# Fitting a nanobody to a mixed polar and hydrophobic surface

The target, an endonuclease/exonuclease/phosphatase family protein from the Bacteroidota/Chlorobiota group, offered a strand in which hydrophobic side chains lay between acidic ones, with basic residues nearby. A binder had to cover the greasy part without leaving the neighbouring charges buried and unpaired.

Target sequence: MGFTEPSTHLKVMSFNIRYDNPGDGEHAWDHRKDRVINLIHFYQPDIFGLQEAVHHQVTYVEDHFPDYKRVGVGRDDGKQKGEYSPLFFNASAFEMIDSGTFWLSTTPDKPSKDWDAALPRIATWALLRRTNTNDTLLACNTHFDHRGEKARVESAKLLKSKLPQLAQKHPLILTGDFNSTPTSDPYKTLAGGNTLKDAYKQSEITAVGPYRSFGGFEVVADGQGERIDYIFVSDKIKVHRYATITEEQDGSYPSDHFPVFAEISW

Starting nanobody: DVQLQASGGGSVQAGGSLRLSCVASQNITSLTVAGWYRQVPGSQRERVALIYRESLDFAGSVEGRFTISRDNAKNSIYLQMNNLKPEDSAVYYCRAKSNDFYWGQGTQVTVSS

This is the structural model for those sequences.
Amino acid sequence: MGFTEPSTHLKVMSFNIRYDNPGDGEHAWDHRKDRVINLIHFYQPDIFGLQEAVHHQVTYVEDHFPDYKRVGVGRDDGKQKGEYSPLFFNASAFEMIDSGTFWLSTTPDKPSKDWDAALPRIATWALLRRTNTNDTLLACNTHFDHRGEKARVESAKLLKSKLPQLAQKHPLILTGDFNSTPTSDPYKTLAGGNTLKDAYKQSEITAVGPYRSFGGFEVVADGQGERIDYIFVSDKIKVHRYATITEEQDGSYPSDHFPVFAEISW
Amino acid sequence: DVQLQASGGGSVQAGGSLRLSCVASQNITSLTVAGWYRQVPGSQRERVALIYRESLDFAGSVEGRFTISRDNAKNSIYLQMNNLKPEDSAVYYCRAKSNDFYWGQGTQVTVSS
């Protein structure tokens, strides 16, 4: 971010913040929550999608970003139970003109799971109008199943079908933890054709940070780890720069995933 | 709390026109978003036309054929549908936002070939 940068560029972040699990010990949410907040605050994304946030994590983030609005519900009941995949957006830069949640299943309008999924999974979306340009953007955030390969493929197909219908003629961004590497079938399904492009590959300048997006709260010596977190963009979106953010303090990471970040325009 | 009453549906031959009306229970100048969606059985609701402040958004399939307007004195939002096609047959719903989003009841539009 620069003070002279035109307001037409957008900063987008995807960040799996790891749910609050007391079994994480020194890595439990209470020990790292302010590192999560400080990282997001420093990078000032215009839109960010989170994964693995349970209700009190969502409200903690909300309370620390009073200039942002949030959409999203809990995956278990469509209210507050279970993990959310929430979207946050800067309310001075956007007004929400529509929003919703669907389940990654054959019955997407209600809490459900199908195929070999271990858990109900959701996609959260918002139709956002920019206040300074009057452009409209569809943003969507999701978290694919961690165990079911067929569920991840079918979820990718569902997104490829539903997101163009929601976006219609407008640009589309998709953030998430897809639990899928670039060589896997779910990734190939998402990135195939012309609908969605991987922002990492589209960056105009060389991406910064490690290839992998999952670190497991550890320094990983092999630079060929798993890249499973992505920002996808529709065809007309230009990706100016991309980063995988490895911010830590004395080996204390904010999450077991690194946030991924892109600056875009269209 | 906003209540929305939609009317004006009916049957018409292809190439014809209909005007849908949606009357709001509160002053429509307080609504930040207002407009129309449609639904064919077995499909998701489709966004047709929205007014956001002074801006308009139309589905590509209706652009140039449909217009949307509001009349503050009558607390009403109108969808003028011209050159109707059989593909426009659906239940039409009005939608508005103040603090929250609200739906009106549907009104059926049927376009025969």
């Amino acid at each position: 971010m620069g003070f002279t940068e035109p307001s037409t560029h957008l900063k987008v972040m995807s960040f799996n913040i790891r749910y609050d699990n007391p079994g994480d010990g020194e890595h439990a949410w209470d020990h790292r929550k302010d590192r999560v907040i400080n990282l997001i605050h420093f990078y000032q994304p215009d839109i960010f999608g989170l994964q693995e946030a349970v209700h009190h994590q969502v409200t903690y983030v909300e309370d620390h970003f009073p200039d942002y609005k949030r959409v999203g519900v809990g995956r278990d009941d469509g209210k507050q139970k279970g993990e959310y995949s929430p979207l946050f957006f800067n309310a001075s830069a956007f007004e929400m003109i529509d929003s919703g949640t669907f389940w990654l299943s054959t019955t997407p309008d209600k809490p459900s799971k199908d195929w070999d999924a271990a858990l109900p999974r959701i996609a959260t979306w918002a139709l956002l109008r920019r206040t300074n340009t009057n452009d409209t953007l569809l943003a969507c955030n999701t978290h694919f199943d961690h165990r079911g390969e067929k569920a991840r493929v079918e979820s990718a197909k569902l997104l490829k079908s539903k997101l163009p219908q929601l976006a219609q003629k407008h640009p589309l961004i998709l953030t998430g933890d897809f639990n899928s590497t670039p060589t896997s079938d779910p990734y190939k399904t998402l990135a195939g054709g012309n609908t969605l492009k991987d922002a990492y590959k589209q960056s105009e300048i060389t991406a910064v940070g490690p290839y992998r997006s999952f670190g497991g709260f550890e320094v990983v010596a092999d630079g060929q780890g798993e890249r499973i977190d992505y920002i996808f963009v529709s065809d007309k979106i230009k990706v100016h720069r991309y980063a995988t953010i490895t911010e830590e303090q004395d080996g204390s990471y904010p999450s077991d995933h690194f946030p991924v970040f892109a600056e875009i325009s269209w | 709390d906003v209540q929305l009453q939609a009317s004006g549906g009916g049957s018409v031959q292809a190439g014809g026109s209909l005007r849908l009306s949606c009357v709001a229970s509160q002053n429509i100048t307080s609504l930040t978003v207002a407009g129309w969606y449609r639904q064919v059985p077995g499909s998701q609701r489709e966004r047709v036309a929205l007014i956001y402040r002074e801006s308009l958004d139309f589905a590509g399939s209706v652009e140039g054929r449909f217009t949307i307007s509001r009349d503050n004195a009558k607390n009403s939002i109108y969808l003028q549908m011209n050159n109707l096609k059989p593909e426009d047959s659906a239940v039409y719903y009005c939608r508005a936002k103040s603090n929250d989003f609200y739906w009106g009841q549907g009104t059926q539009v049927t376009v025969s070939s």

Residues are numbered sequentially along each chain, not by an antibody scheme. All structures and binding outcomes here were computed, and none was measured. Every edit was made in the binder, on the best design so far, called the parent.

## 1. R53N and D57E

In CDR2, R53 formed a salt bridge with target E95, and D57 hydrogen-bonded to target H170. Checked in silico, the pair of edits looked like an upgrade, and it became the parent.

N53 held target E95 through a neutral hydrogen bond, while E57 both bonded to and rested against target H170. Glutamate's extra methylene may have improved the reach, though neither edit was tested alone.

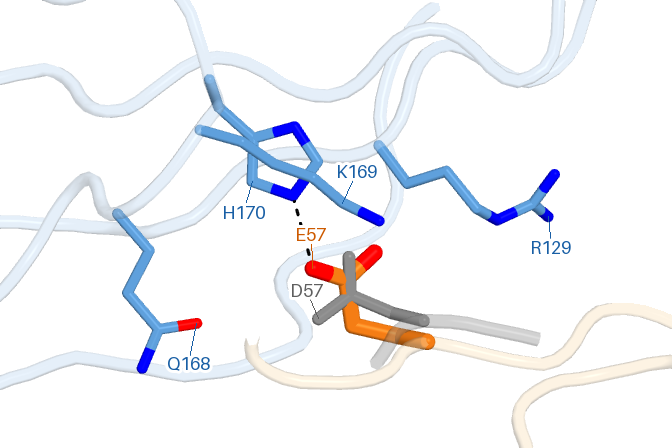
D57E near target R129, Q168, K169 and H170, with the old side chain gray, the new one orange and target residues blue. The close-ups each come from a single predicted structure, whose polar contacts are dashed; the text counts only contacts that most of the models share.

## 2. T32S and F101Y

T32 in CDR1 grazed target E95, and F101 in CDR3 lay across target M96, I97 and D98. When binding was modelled, the result was a large loss relative to the parent, which was retained.

No reliable pose emerged. An added hydroxyl could have disturbed the fit of the ring, but the serine's share of the loss was unknown.

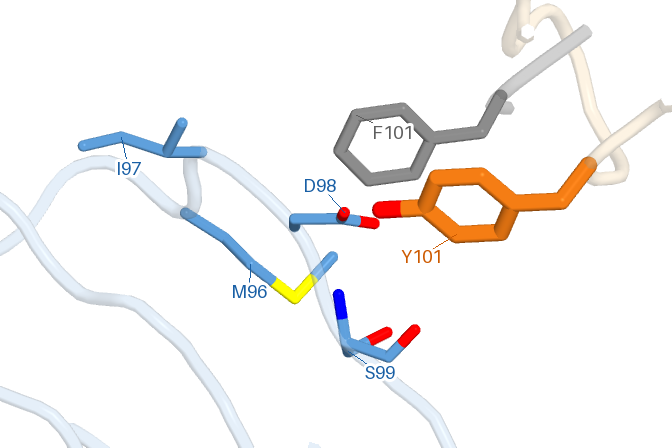
F101Y beside target M96, I97, D98 and S99.

## 3. K97Y

The binder's K97, in CDR3, made only glancing contact with target M96. Once K97Y was made, the predicted interaction was severely undermined, and the edit was dropped.

The variant could not be placed with confidence. A bulky, rigid ring may have crowded the interface or distorted the loop.

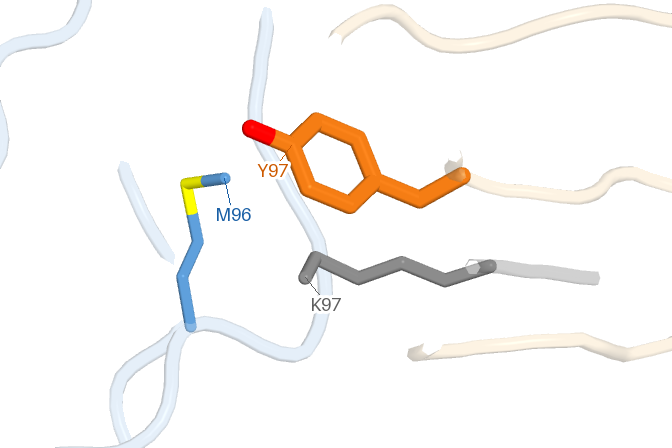
K97Y next to target M96.

## 4. V33T

V33 in CDR1 sat against target I97. The V33T variant was predicted to bind more strongly than the parent and replaced it.

T33 hydrogen-bonded to the backbone of target I97. Threonine is close to valine in shape but swaps a methyl for a hydroxyl, so it probably satisfied a polar group on the strand without needing more room.

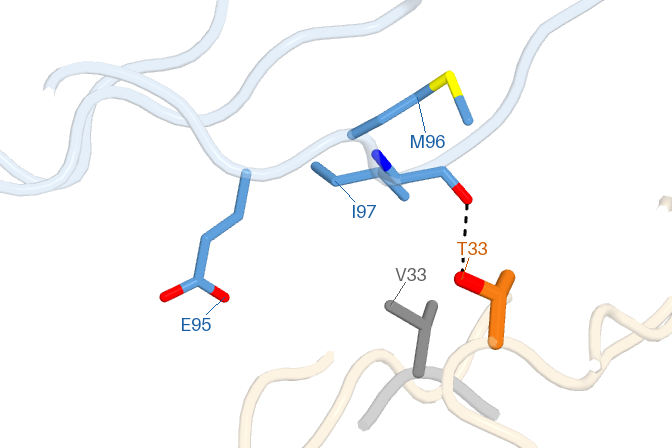
V33T alongside target E95, M96 and I97.

## 5. Y52F, N53K, S55D and S98T

In CDR2, Y52 covered target E95, I97 and R129 and hydrogen-bonded to that glutamate. N53 also bonded to target E95, and S55 to target R129. The binder's S98, in CDR3, had no stable contact. This variant looked like a better binder in the model, and all four edits were carried forward.

F52 gave up the hydrogen bond but kept the packing. K53 formed a salt bridge with target E95 and D55 formed one with target R129, while T98 made no lasting contact. Binder T33 and L50 settled against target I97, although R47 and E57 lost packing with target L127 and H170, respectively. The complementary charges plausibly helped, but no single edit could be credited.

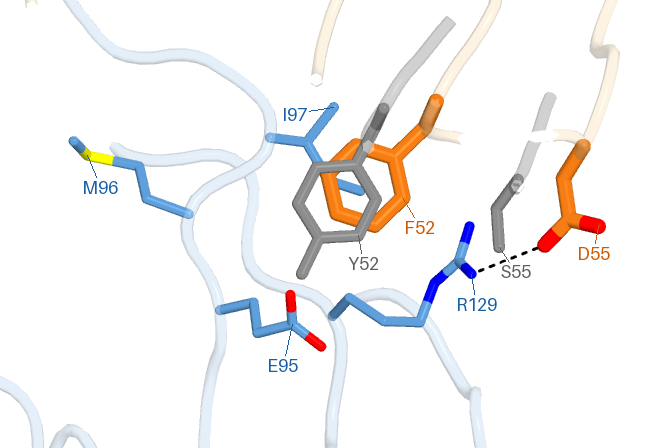
Y52F and S55D with target E95, M96, I97 and R129.

## 6. L31F

L31 in CDR1 had no persistent contact with the target. Checked in silico, L31F looked like a wash, so the parent stayed.

F31 also failed to engage, and binder L50 lost its contact with target I97. The larger hydrophobe apparently had no target surface to cover.

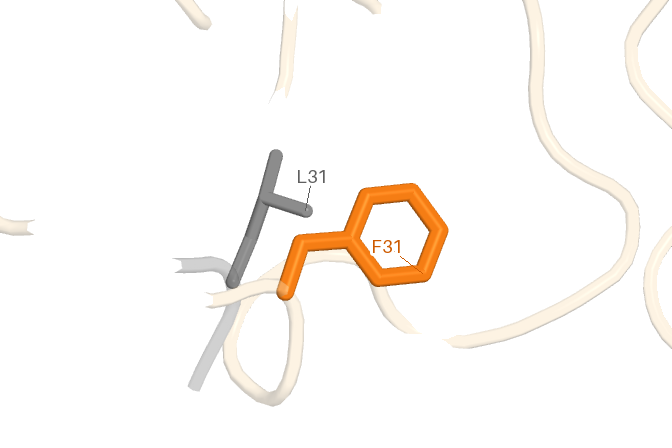
L31F, with no target residue close enough to be drawn.

## 7. R95S and F101Y

The binder's R95, in CDR3, formed a salt bridge with target D98 and a hydrogen bond to the backbone of target S99. F101 covered target M96 through D98. Computed binding fell far below the parent's, and both edits were discarded.

S95 made no stable contact, and Y101 exchanged the packing for a hydrogen bond to target D98. Binder T33 and L50 stopped packing against target I97, and K53 lost its salt bridge. Gains elsewhere, including a salt bridge from binder E63 to target K169, did not compensate. A hydroxyl was probably a poor substitute for both a charge pair and a hydrophobic contact.

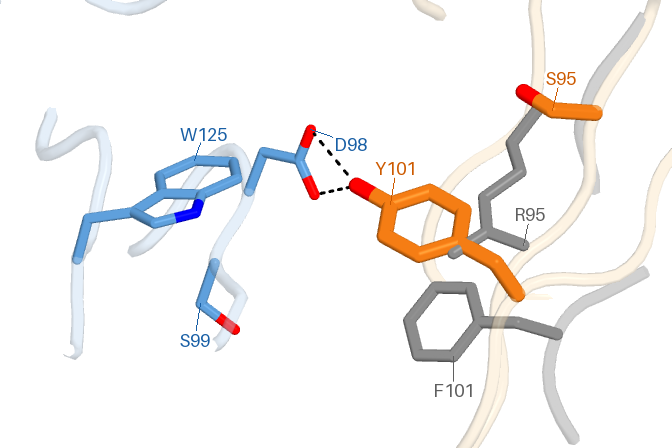
F101Y and R95S near target D98, S99 and W125, with the old binder laid onto the new pose.

## 8. E57Q

E57 hydrogen-bonded to target H170. Once E57Q was made, the modelled interaction weakened, and glutamate was kept.

Q57 merely brushed target I97, L127, T136 and H170. Because the two side chains are nearly the same size, the loss suggested that the histidine preferred a carboxylate partner to an amide.

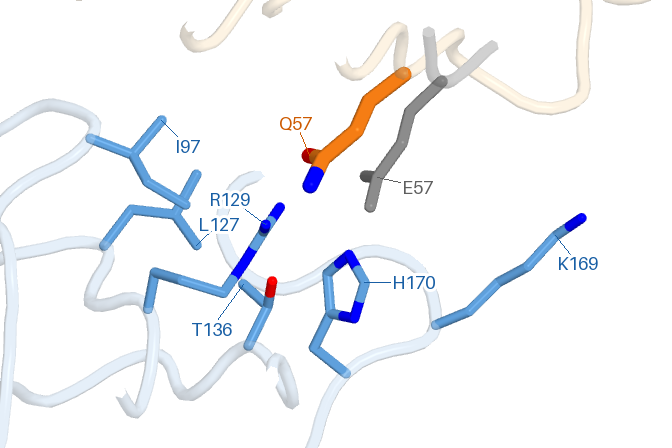
E57Q among target I97, L127, R129, T136, K169 and H170.

## 9. T33L, L50V, A59V and F101V

T33 bonded to the backbone of target I97, and both T33 and L50 touched that residue. A59 skimmed target Q168, while F101 covered target M96 through D98. The variant was predicted to bind far less strongly than the parent and was set aside.

No dependable pose was found. The edits removed a hydroxyl and reshaped three side chains around target I97, so hydrophobicity without the matching shape was probably not enough. Their separate costs remained unknown.

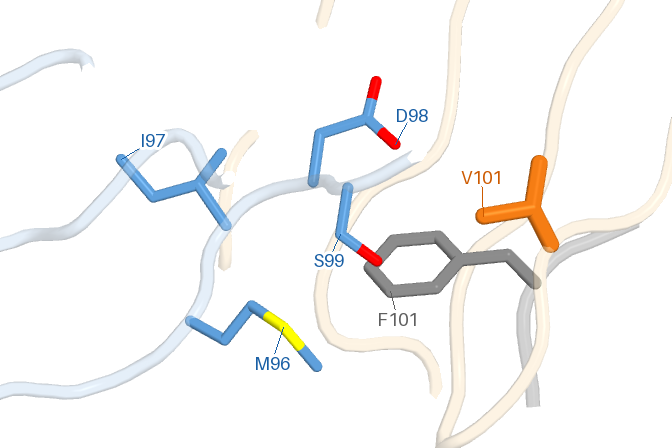
F101V by target M96, I97, D98 and S99, with the variant laid onto the earlier design's pose.

## 10. R95L

Binder R95 engaged target D98 and the backbone of target S99. The R95L variant looked like a much worse binder in the calculation, and the parent stood.

It yielded no trustworthy pose. This edit isolated the arginine: leucine has neither its charge nor its hydrogen-bond donors, and likely left target D98 facing a nonpolar surface.

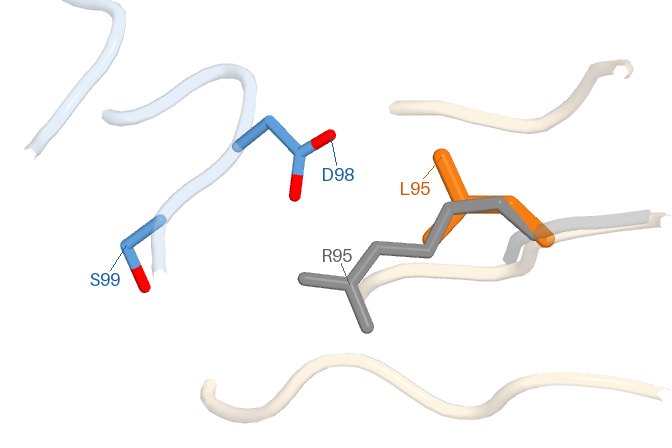
R95L near target D98 and S99, with the variant laid onto the earlier design's pose.

## 11. T32S, T33V, D55S and T98R

Binder T32 and T98 had no lasting contacts. T33 touched target I97 and bonded to its backbone, and D55 paired with target R129. Checked in silico, the set looked like a downgrade and was not adopted.

V33 kept only the packing, and S55 reduced the salt bridge to a hydrogen bond. S32 grazed target E95, while R98 found no partner. Binder R95 lost its bond to target S99, and F101 lost contact with target M96, although framework residues Q44, R47 and E63 gained contacts. Undoing V33T probably contributed, since that edit had helped alone.

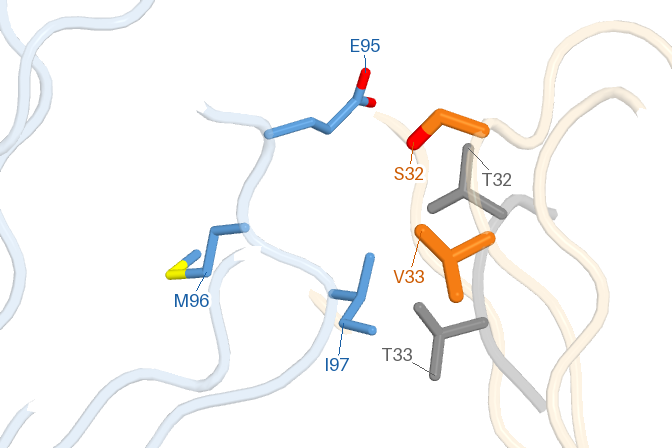
T33V and T32S beside target E95, M96 and I97.

## 12. L50M, D55N, R95S and F101G

Binder L50 touched target I97, D55 paired with target R129, R95 held target D98 and S99, and F101 covered target M96 through D98. Modelled binding showed a large loss, leaving the parent in place.

The pose shifted. M50 still reached target I97 and N55 bonded to target E95, but S95 and G101 made no stable contacts, and T33 lost its backbone bond. Binder K97 took over the salt bridge to target D98, without rescuing the design. Stripping two large CDR3 side chains likely removed what had held the nanobody in register.

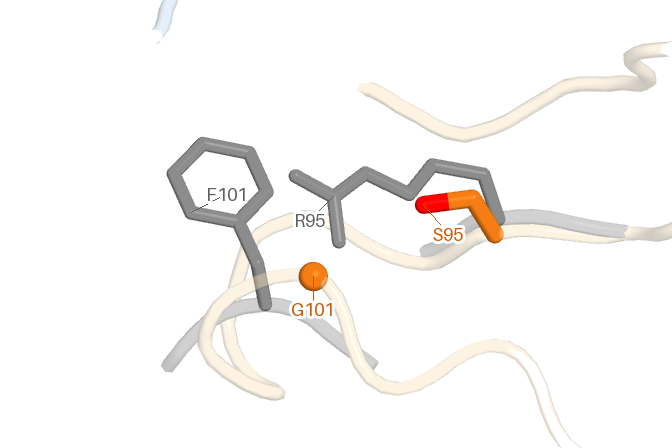
F101G and R95S, with the old binder laid onto the new pose and no target residue close enough to be drawn.

## 13. K53L and F101P

K53 formed a salt bridge with target E95, and F101 lay over target M96 through D98. Once these edits were made, the predicted interaction was badly undermined, so neither was kept.

The model gave no credible pose. Leucine could not pair with the glutamate, and proline both removed the aromatic ring and constrained the backbone. Either might have caused the loss.

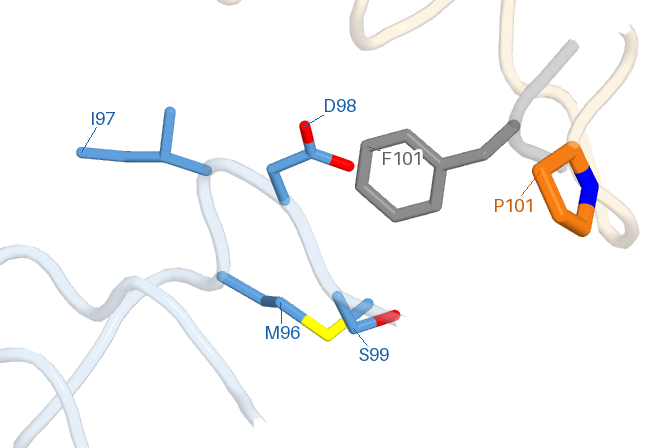
F101P against target M96, I97, D98 and S99.

## 14. K97G

Binder K97 still only brushed target M96. The K97G variant was predicted to bind far more strongly than the parent and took its place.

G97 had no stable contact itself, but binder Q44, F52 and E57 gained packing with target S161, M96 and H170, respectively. Removing the side chain may have relieved crowding or let CDR3 relax, which would also fit the large loss with tyrosine here.

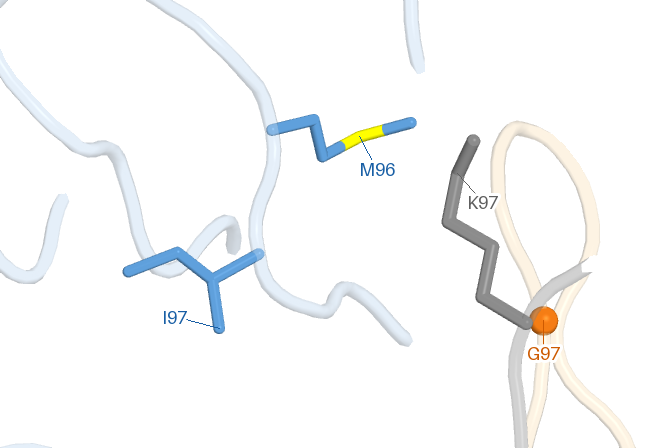
K97G near target M96 and I97.

## 15. T32D

T32 lightly touched target M96. In the model, T32D looked neither better nor worse than the parent, which was retained.

D32 made no steady contact, suggesting that this peripheral position offered the new charge no partner.

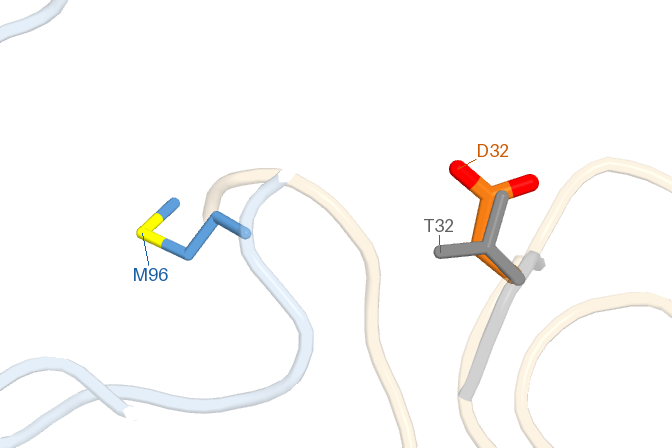
T32D next to target M96.

## The resulting design and what the target wanted

The best design came from trial 14 and carried V33T, Y52F, R53K, S55D, D57E, K97G and S98T. Its interface was modelled with confidence, and its predicted binding was far better than the starting nanobody's.

Final sequence: DVQLQASGGGSVQAGGSLRLSCVASQNITSLTTAGWYRQVPGSQRERVALIFKEDLEFAGSVEGRFTISRDNAKNSIYLQMNNLKPEDSAVYYCRAGTNDFYWGQGTQVTVSS

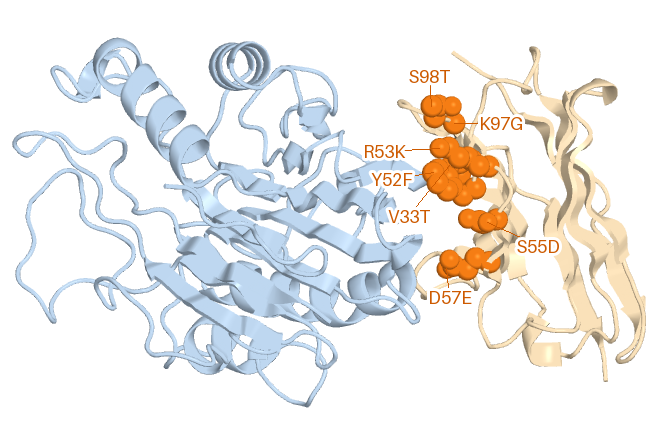
The whole final complex, with the target pale blue, the binder pale orange and side chains that differ from the start as orange spheres.

The predictions favored a hydrophobic cover for target M96 and I97, supplied by binder L50, F52 and F101, with the small hydroxyl of T33 bonding to the strand's backbone. Around it, they favored matched polar partners: binder R95 for target D98, K53 for target E95, D55 for target R129 and the carboxylate of E57 for target H170. Unedited framework residues completed the interface, with Y37 meeting target D98, Q44 meeting target S161 and K162, and R47 meeting target L166 and Q168.

At binder position 97, the predictions favored glycine over bulkier residues, while single edits at 31 and 32 made little difference. They argued against losing the arginine at 95 or neutralizing E57. Every variant that replaced F101 also fared far worse, although always alongside other edits, so that ring was best left in place.